Side-chain replacements in a minibinder against a GntR family regulator

The target is a GntR family transcriptional regulator from Sphingobium chlorophenolicum. Its site is mostly helical and rich in arginine, with leucines and small residues lying among the charges.

Target sequence: MEAGLEFEPAGAARKVVLGILSGLDERQLVPGQRLAETELALRYDVGRNAVREAMQHLSVRGIIELEANRSPSIRKLDLAESMEVLDVAEAMTALAARTAAGRYEERLHGKLLREVLQRLDVAAAEREEGAFNAARRQFYRALLRIGDNRELRRLFPSVGMHIIHVQYSASDLQQVRHRDYADMAAAIMKKDAGPAEERARRHVDNVRTAIADWHARRSNRVMGRR

Starting minibinder, 92 residues: MRKKIKELVEEILKLLESKDPDQYELEEEAFELIFKMDDLIYGSGHSISPKFRFMLFMVIEYLEEYLDNGPSSGEEVLEKLMEELLEELKKN

Folding the sequences together gives this model.
């Protein structure tokens, strides 16, 4: 019987989860990268059990792949896998926009939504990827709070969009996403639920096109280097 | 930078001391704090160490959890993070 395992402080596994998410956002960690358990334990000053627990949490969120007899790795999506993530994202984004439009009240929600849009505008104009990703997260958080559907808010992070935005976060994708968010917000502020839903679906279609183009460019470079 | 982080800590501690806050007021205050932290992390002309950057990321995440799940969730971790931020400021 194994005994005497060291107990970790509360929140140790969450510290590792947040460390990996921030590392991805700052490109200190990349899709496909193997994650050595001992290195992570040292980096975040936590025990091995906390690292293992963090890997389980990240796996559920679609960030990490767990493989038998191998170190975990950060998920790296091919085109087909990316489209499957986007299929689910479309349904959830459409619902988020529609419910936000249905519950929007200028007095309660207008200041917040406009502030997020302004921050998206500035980040896009300055080509600041980290700032844009932060503002994008706050945009969806605002929609989810306006729509006030607790089940949708609970499920939204598990869709896997984080890895999409890390893997495909080139400046071209920022420009596509920026315009789409403004279009969704305009419909929401008019309380037009149908148009808000449609613009959310169009946003995901635009992301699909951008991702398909990204893969096509990489395939052409491989074929062309003969 | 030190002054801004000290002010941030004071604002967060004041927010945590509120009893039975109106949910909308709480959300408004929390978003303003998150925006201030985003400015510290990503703002041009700011130099912030990787350690402070990670600590601010953690504060954002736990503040968001506090909003979603209420005062009984994440409050103790936020208070500990505030102590750690102040301690790190002393080290220079």
């Amino acid at each position: 019987m194994e005994a005497g395992l060291e107990f970790e402080p509360a929140g140790a596994a969450r510290k590792v989860v947040l460390g990996i998410l921030s590392g991805l956002d700052e490109r200190q960690l990349v899709p496909g990268q193997r994650l050595a358990e001992t290195e992570l334990a040292l980096r975040y000053d936590v025990g091995r059990n906390a690292v293992r627990e963090a890997m389980q949490h990240l796996s559920v969120r679609g960030i990490i792949e767990l493989e038998a007899n191998r170190s975990p790795s950060i998920r790296k999506l091919d085109l087909a896998e990316s489209m499957e993530v986007l299929d689910v994202a479309e349904a959830m984004t459409a619902l988020a926009a529609r419910t936000a439009a249905g519950r929007y009240e200028e007095r309660l929600h207008g200041k917040l939504l406009r502030e997020v849009l302004q921050r998206l505008d500035v980040a896009a104009a300055e080509r600041e990827e980290g700032a844009f990703n932060a503002a994008r997260r706050q945009f969806y958080r605002a929609l989810l709070r306006i729509g006030d559907n607790r089940e949708l808010r609970r499920l939204f992070p598990s869709v896997g969009m984080h890895i999409i935005h890390v893997q495909y976060s080139a400046s071209d994708l920022q420009q596509v996403r920026h315009r789409d968010y403004a279009d969704m917000a305009a419909a929401i502020m008019k309380k037009d639920a149908g148009p808000a839903e449609e613009r959310a679906r169009r946003h995901v279609d635009n992301v699909r096109t951008a991702i398909a183009d990204w893969h096509a460019r990489r395939s052409n470079r491989v074929m062309g280097r003969r | 930078m030190r002054k801004k982080i000290k002010e941030l800590v004071e604002e967060i501690l004041k927010l945590l001391e509120s009893k039975d806050p109106d949910q909308y007021e709480l959300e408004e205050e929390a978003f303003e704090l998150i925006f201030k932290m985003d400015d510290l992390i990503y703002g041009s002309g700011h130099s912030i160490s990787p350690k402070f950057r990670f600590m601010l990321f953690m504060v954002i995440e736990y503040l968001e959890e506090y909003l979603d799940n209420g005062p009984s969730s994440g409050e103790e971790v936020l208070e500990k993070l505030m102590e750690e931020l102040l301690e790190e400021l002393k080290k220079n």

Binder helix 2 lies against the target around L112, R119 and Q138, while helix 3 reaches from target R14 and L18 across to R141 and R145. All structures and binding effects here are model predictions, and experiments might show something different. Each mutant is made from, and compared with, the best design so far, called the parent sequence.

V77A shortens a valine in binder helix 4 that has no consistent contact with the target. Predicted affinity is essentially unchanged. The alanine finds no partner either, and the loss of a salt bridge between binder D68 and target R145 has no evident cost. The parent keeps its valine.

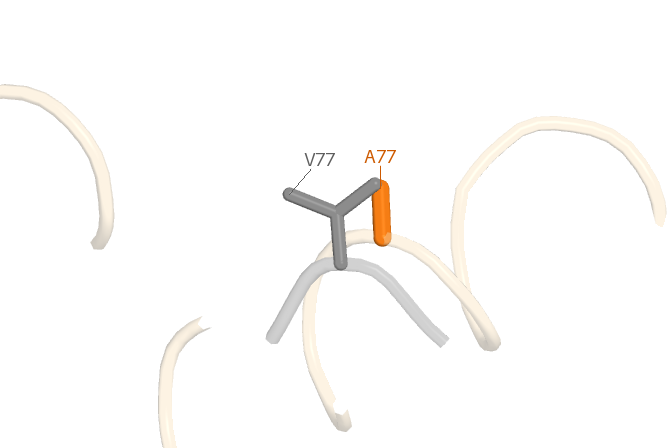
V77A is shown with the old side chain in gray and the new one in orange; target residues, otherwise blue, are too distant to be drawn. Here and below, any dashes link polar atoms that lie close in one sampled model; the description keeps to bonds found in a majority of the models.

F54G removes a helix 3 ring that rests against target K15, L18, G19 and Y44. The mutant has much lower predicted affinity. Glycine only grazes K15, L18 and G19, and new hydrogen bonds from binder D38 and Y42 do not compensate. It probably costs both buried surface and helix stability.

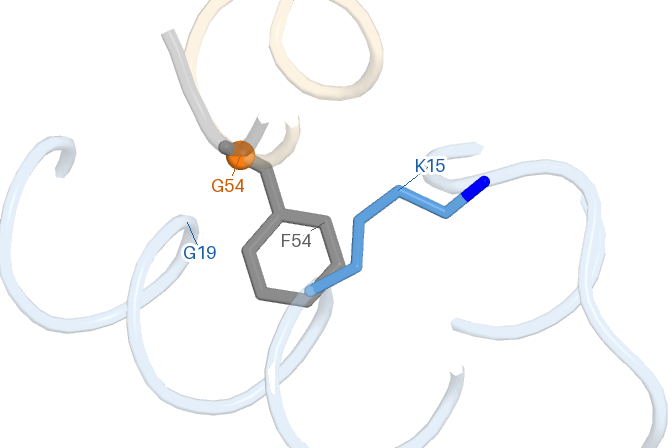
F54G is shown beside target K15 and G19, with the old binder laid onto the new pose.

E65D shortens a helix 3 glutamate that lies along target R14 and forms a salt bridge with it. Predicted affinity stays about level, and the replacement is not kept. The aspartate hardly reaches R14, which suggests that this ion pair contributes little here.

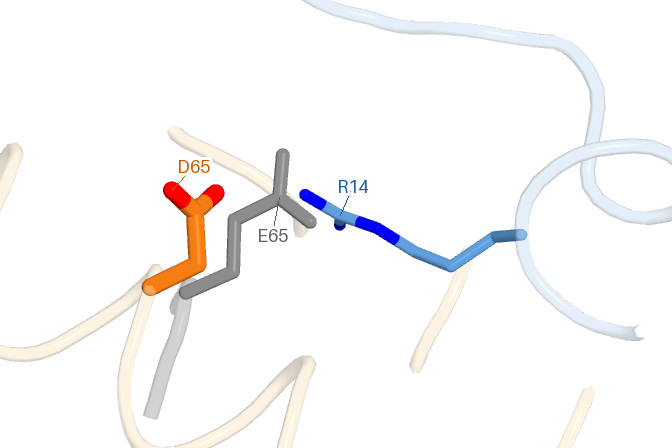
E65D is shown beside target R14.

F35I+F54R replaces the helix 2 phenylalanine that covers target L112, E115, V116, R119 and Q138, along with the helix 3 ring beside target K15, L18, G19 and Y44. Together they lower predicted affinity. Isoleucine retains only R119, and arginine only G19 and Y44. Both positions give up contact with a target leucine, so poorer hydrophobic packing is a likely cause, though the loss cannot be divided between them.

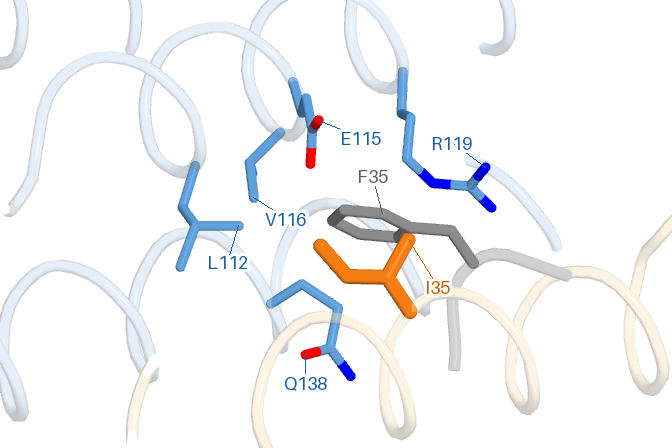
F35I is shown with target L112, E115, V116, R119 and Q138.

E61F puts a ring in place of a helix 3 glutamate that sits against target L18. Predicted affinity is higher, and this becomes the parent sequence. The phenylalanine meets the same leucine, which presumably suits a nonpolar neighbor better than a carboxylate that must shed water. Salt bridges also appear from binder E27 to target R153 and from binder E64 to target R137, and these may contribute.

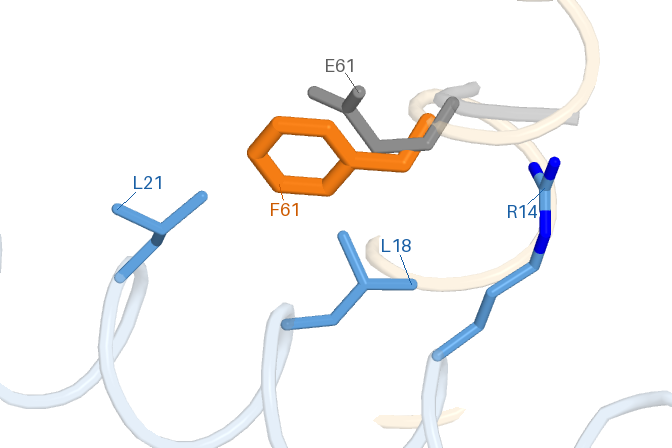
E61F is shown with target R14, L18 and L21.

E27Q neutralizes a helix 2 glutamate paired with target R145 and R153. There is no appreciable change in predicted affinity, so the parent retains E27. Glutamine still lies against R145 and now hydrogen bonds to it, which seems an adequate substitute for the charge.

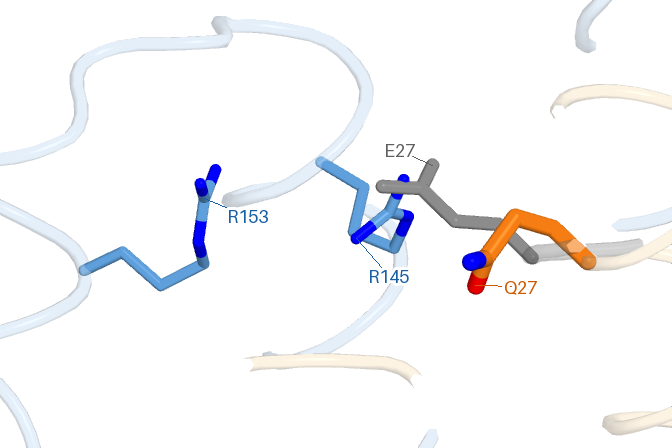
E27Q is shown with target R145 and R153.

L67Q changes a helix 3 leucine whose side chain touches target R141 and whose backbone hydrogen bonds to target R153. Predicted affinity is far lower, and the binder can no longer be placed reliably. With no new contacts to read, one can only infer that the leucine supports the interface or the binder's own fold in a way an amide cannot.

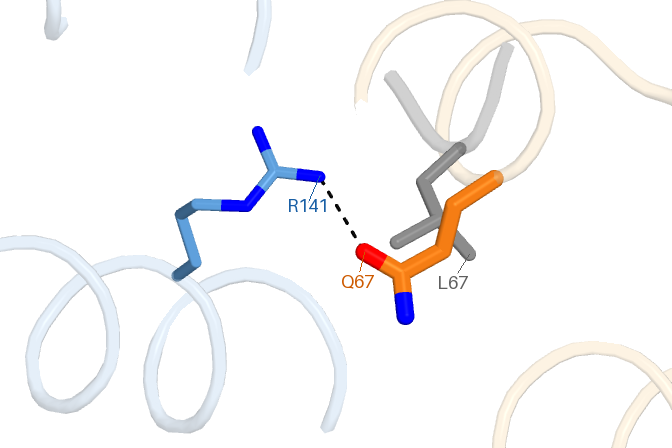
L67Q is shown beside target R141.

D39L+E65D alters the helix 2 aspartate that pairs with target R119, and a glutamate that by now only brushes target R14. The result is much lower predicted affinity, with an uncertain binding geometry. Since E65D alone is neutral in the starting design, suspicion falls on losing the charge opposite R119, although D39L is not tested by itself.

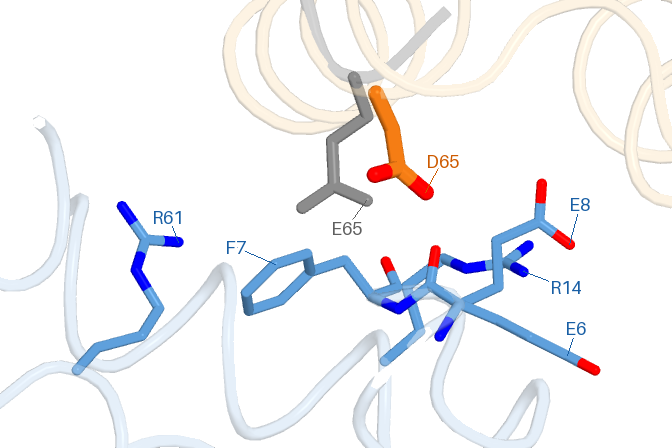
E65D is shown with target E6, F7, E8, R14 and R61.

Y42V trims a helix 2 tyrosine lying over target G130 and A131. Predicted affinity comes out far lower. Valine reaches only A131, the binder shifts, and its E27 loses the salt bridge to target R153. Such small target residues probably leave a shallow surface that a long, flat ring covers better than a short, branched side chain.

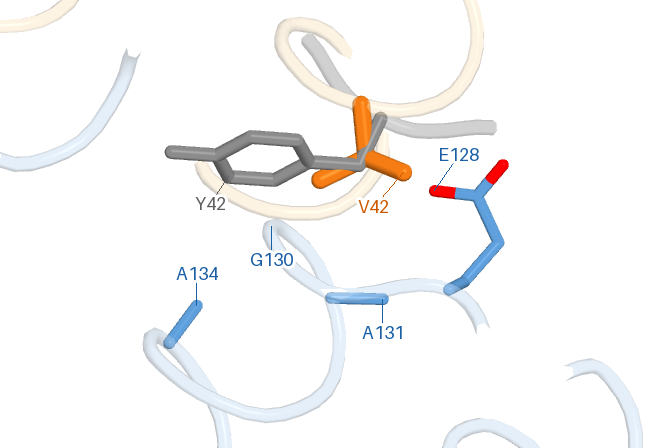
Y42V is shown with target E128, G130, A131 and A134.

F31E+E65Q puts an acid where a helix 2 ring contacts target L112 and R141, and neutralizes the glutamate at the fringe of target R14. Predicted affinity is again much lower, and no dependable arrangement of the complex emerges. Losing the ring against L112 is the more plausible cause, despite the arginines nearby, but the replacements are not separated.

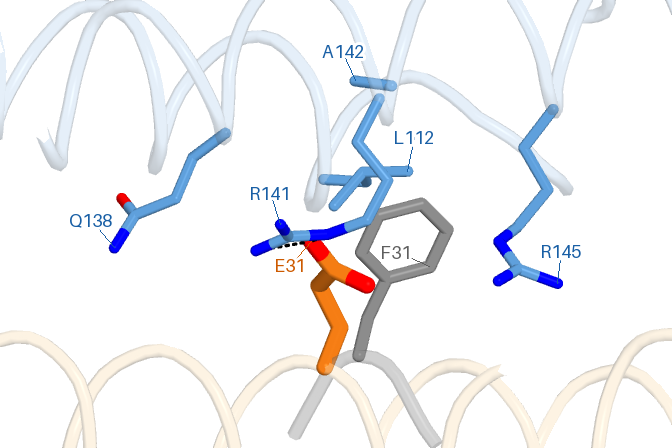
F31E is shown with target L112, Q138, R141, A142 and R145.

Y24E+D68F replaces a helix 2 tyrosine resting on target L108, H109 and R145, and a helix 3 aspartate paired with target R141. This pair gives far lower predicted affinity and leaves the binder's placement unresolved. Lost ring packing, the lost salt bridge or crowding by the new phenylalanine could each be responsible.

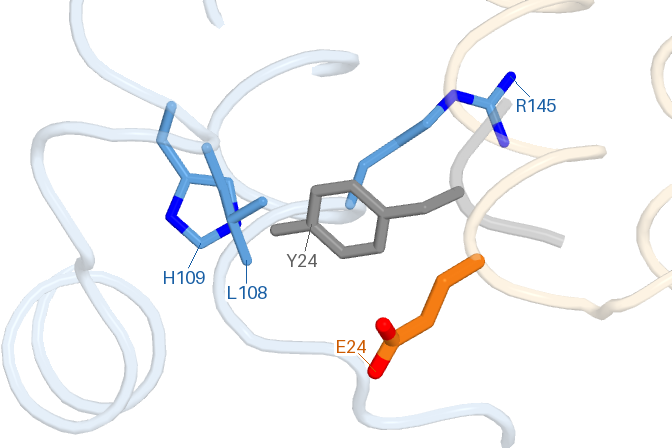
Y24E is shown with target L108, H109 and R145.

N69Y enlarges a helix 3 asparagine that has no lasting target contact. The mutant shows higher predicted affinity and becomes the parent sequence, now carrying E61F+N69Y. The tyrosine reaches target R154, while binder D68 settles against target P157 and binder E65 against target R14. The ring probably extends the edge of the interface without sacrificing an existing contact.

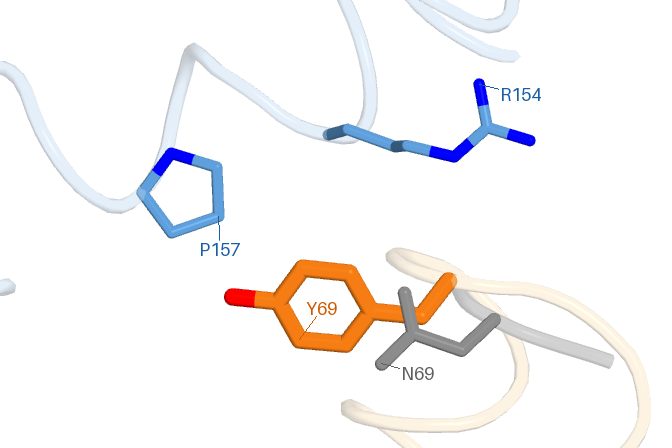
N69Y is shown with target R154 and P157.

Y24W+F35W enlarges the binder ring that touches target R145 and the one that covers target L112, E115, R119 and Q138. Predicted affinity is lower. Binder W24 adds target L108 and H109, and W35 trades Q138 for V116, but binder E27 loses target R153 and binder F61 loses target V17. The added bulk at one or both positions may disturb the fit elsewhere.

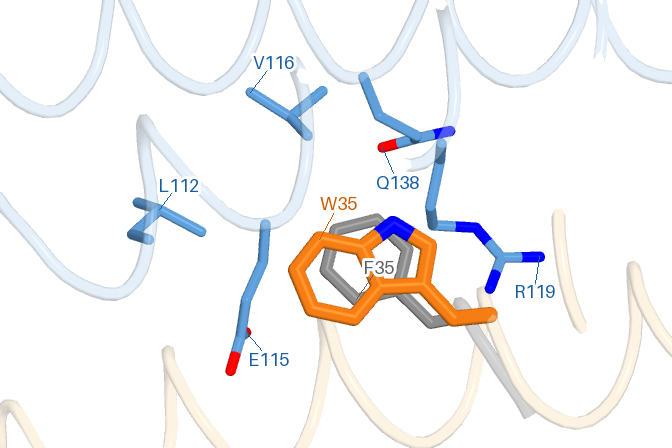
F35W is shown with target L112, E115, V116, R119 and Q138.

G74S adds a side chain to a binder loop glycine with no regular partner on the target. Lower predicted affinity follows. The serine has no partner either, so local contacts do not explain the result. The loop may need glycine's backbone freedom, which could account for the lapse of contacts elsewhere with target R14, R145 and P157.

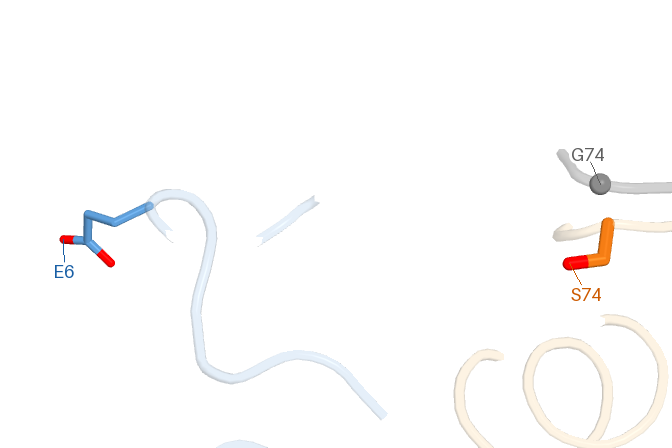
G74S is shown near target E6.

E27W places an indole where the binder glutamate pairs with target R145 and R153. This mutant is lower in predicted affinity. The tryptophan lies against target H109, L112 and R145, and the binder moves, so that its D22 takes over the salt bridges while its Y24 leaves R145. Because glutamine is tolerated here, bulk is a likelier problem than the missing charge.

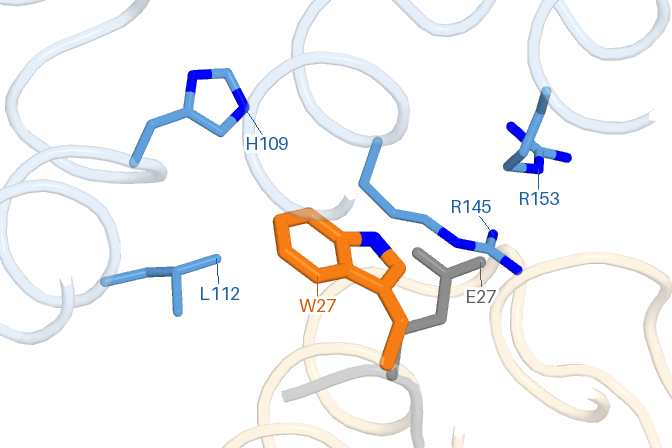
E27W is shown with target H109, L112, R145 and R153.

Y24D+F57N replaces the tyrosine that meets target R145 through packing and a backbone hydrogen bond, and a helix 3 phenylalanine on target L18. Predicted affinity is higher, and both replacements are kept. Binder D24 preserves the backbone bond and adds a salt bridge to R145, while N57 touches target S22 and hydrogen bonds to target E26. The binder also shifts, taking its F54 off target K15 and L18. Both new residues seem well matched to polar neighbors, but neither can be credited alone.

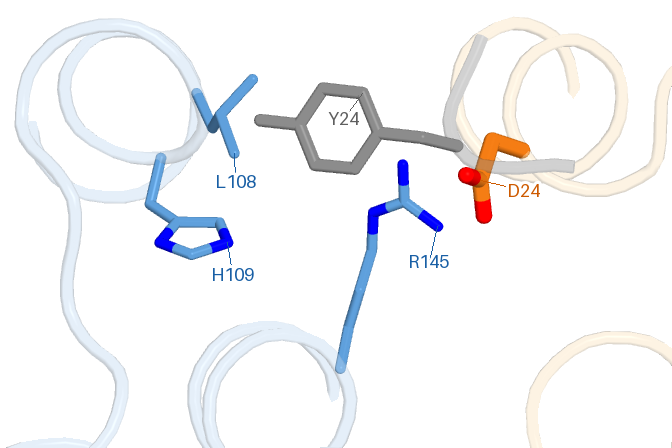
Y24D is shown with target L108, H109 and R145.

The best design overall is Y24D+F57N+E61F+N69Y, with a confidently modelled interface and much higher predicted affinity than the start.

Final sequence: MRKKIKELVEEILKLLESKDPDQDELEEEAFELIFKMDDLIYGSGHSISPKFRFMLNMVIFYLEEYLDYGPSSGEEVLEKLMEELLEELKKN

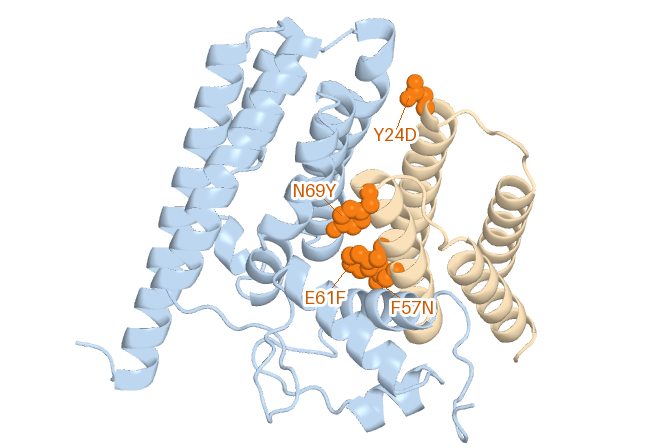
The whole final complex is shown with the target in pale blue, the binder in pale orange and the side chains that differ from the start as orange spheres.

For this target, the predictions favor nonpolar packing surrounded by acidic and polar groups. On binder helix 2, that means phenylalanines at 31 and 35 over target L112, and tyrosine at 42 over target G130 and A131. On helix 3, it means a ring at 54 over target G19, phenylalanine at 61 (ultimately beside target L21, R137 and H162), leucine at 67 against target R141, and tyrosine at 69 against target R154 and P157. Single replacements support the choices at 42, 54, 61, 67 and 69, whereas those at 31 and 35 rest on paired ones.

Around these, the favored design sets acids at binder 24, 27, 28, 39, 64 and 68 against the target's arginines. Not every charge appears necessary, since glutamine serves at 27 and the salt bridge from 65 is dispensable in the starting design. Aspartate at 24 is favored in combination with asparagine at 57, but an acid there is no guarantee, as Y24E+D68F shows. The predictions argue against shrinking the rings at 42 or 54, making 67 polar, putting tryptophan at 27 or at 24 and 35 together, and exchanging the loop glycine at 74 for serine. Less directly, they also argue against giving up the ring at 31 or the acid at 39.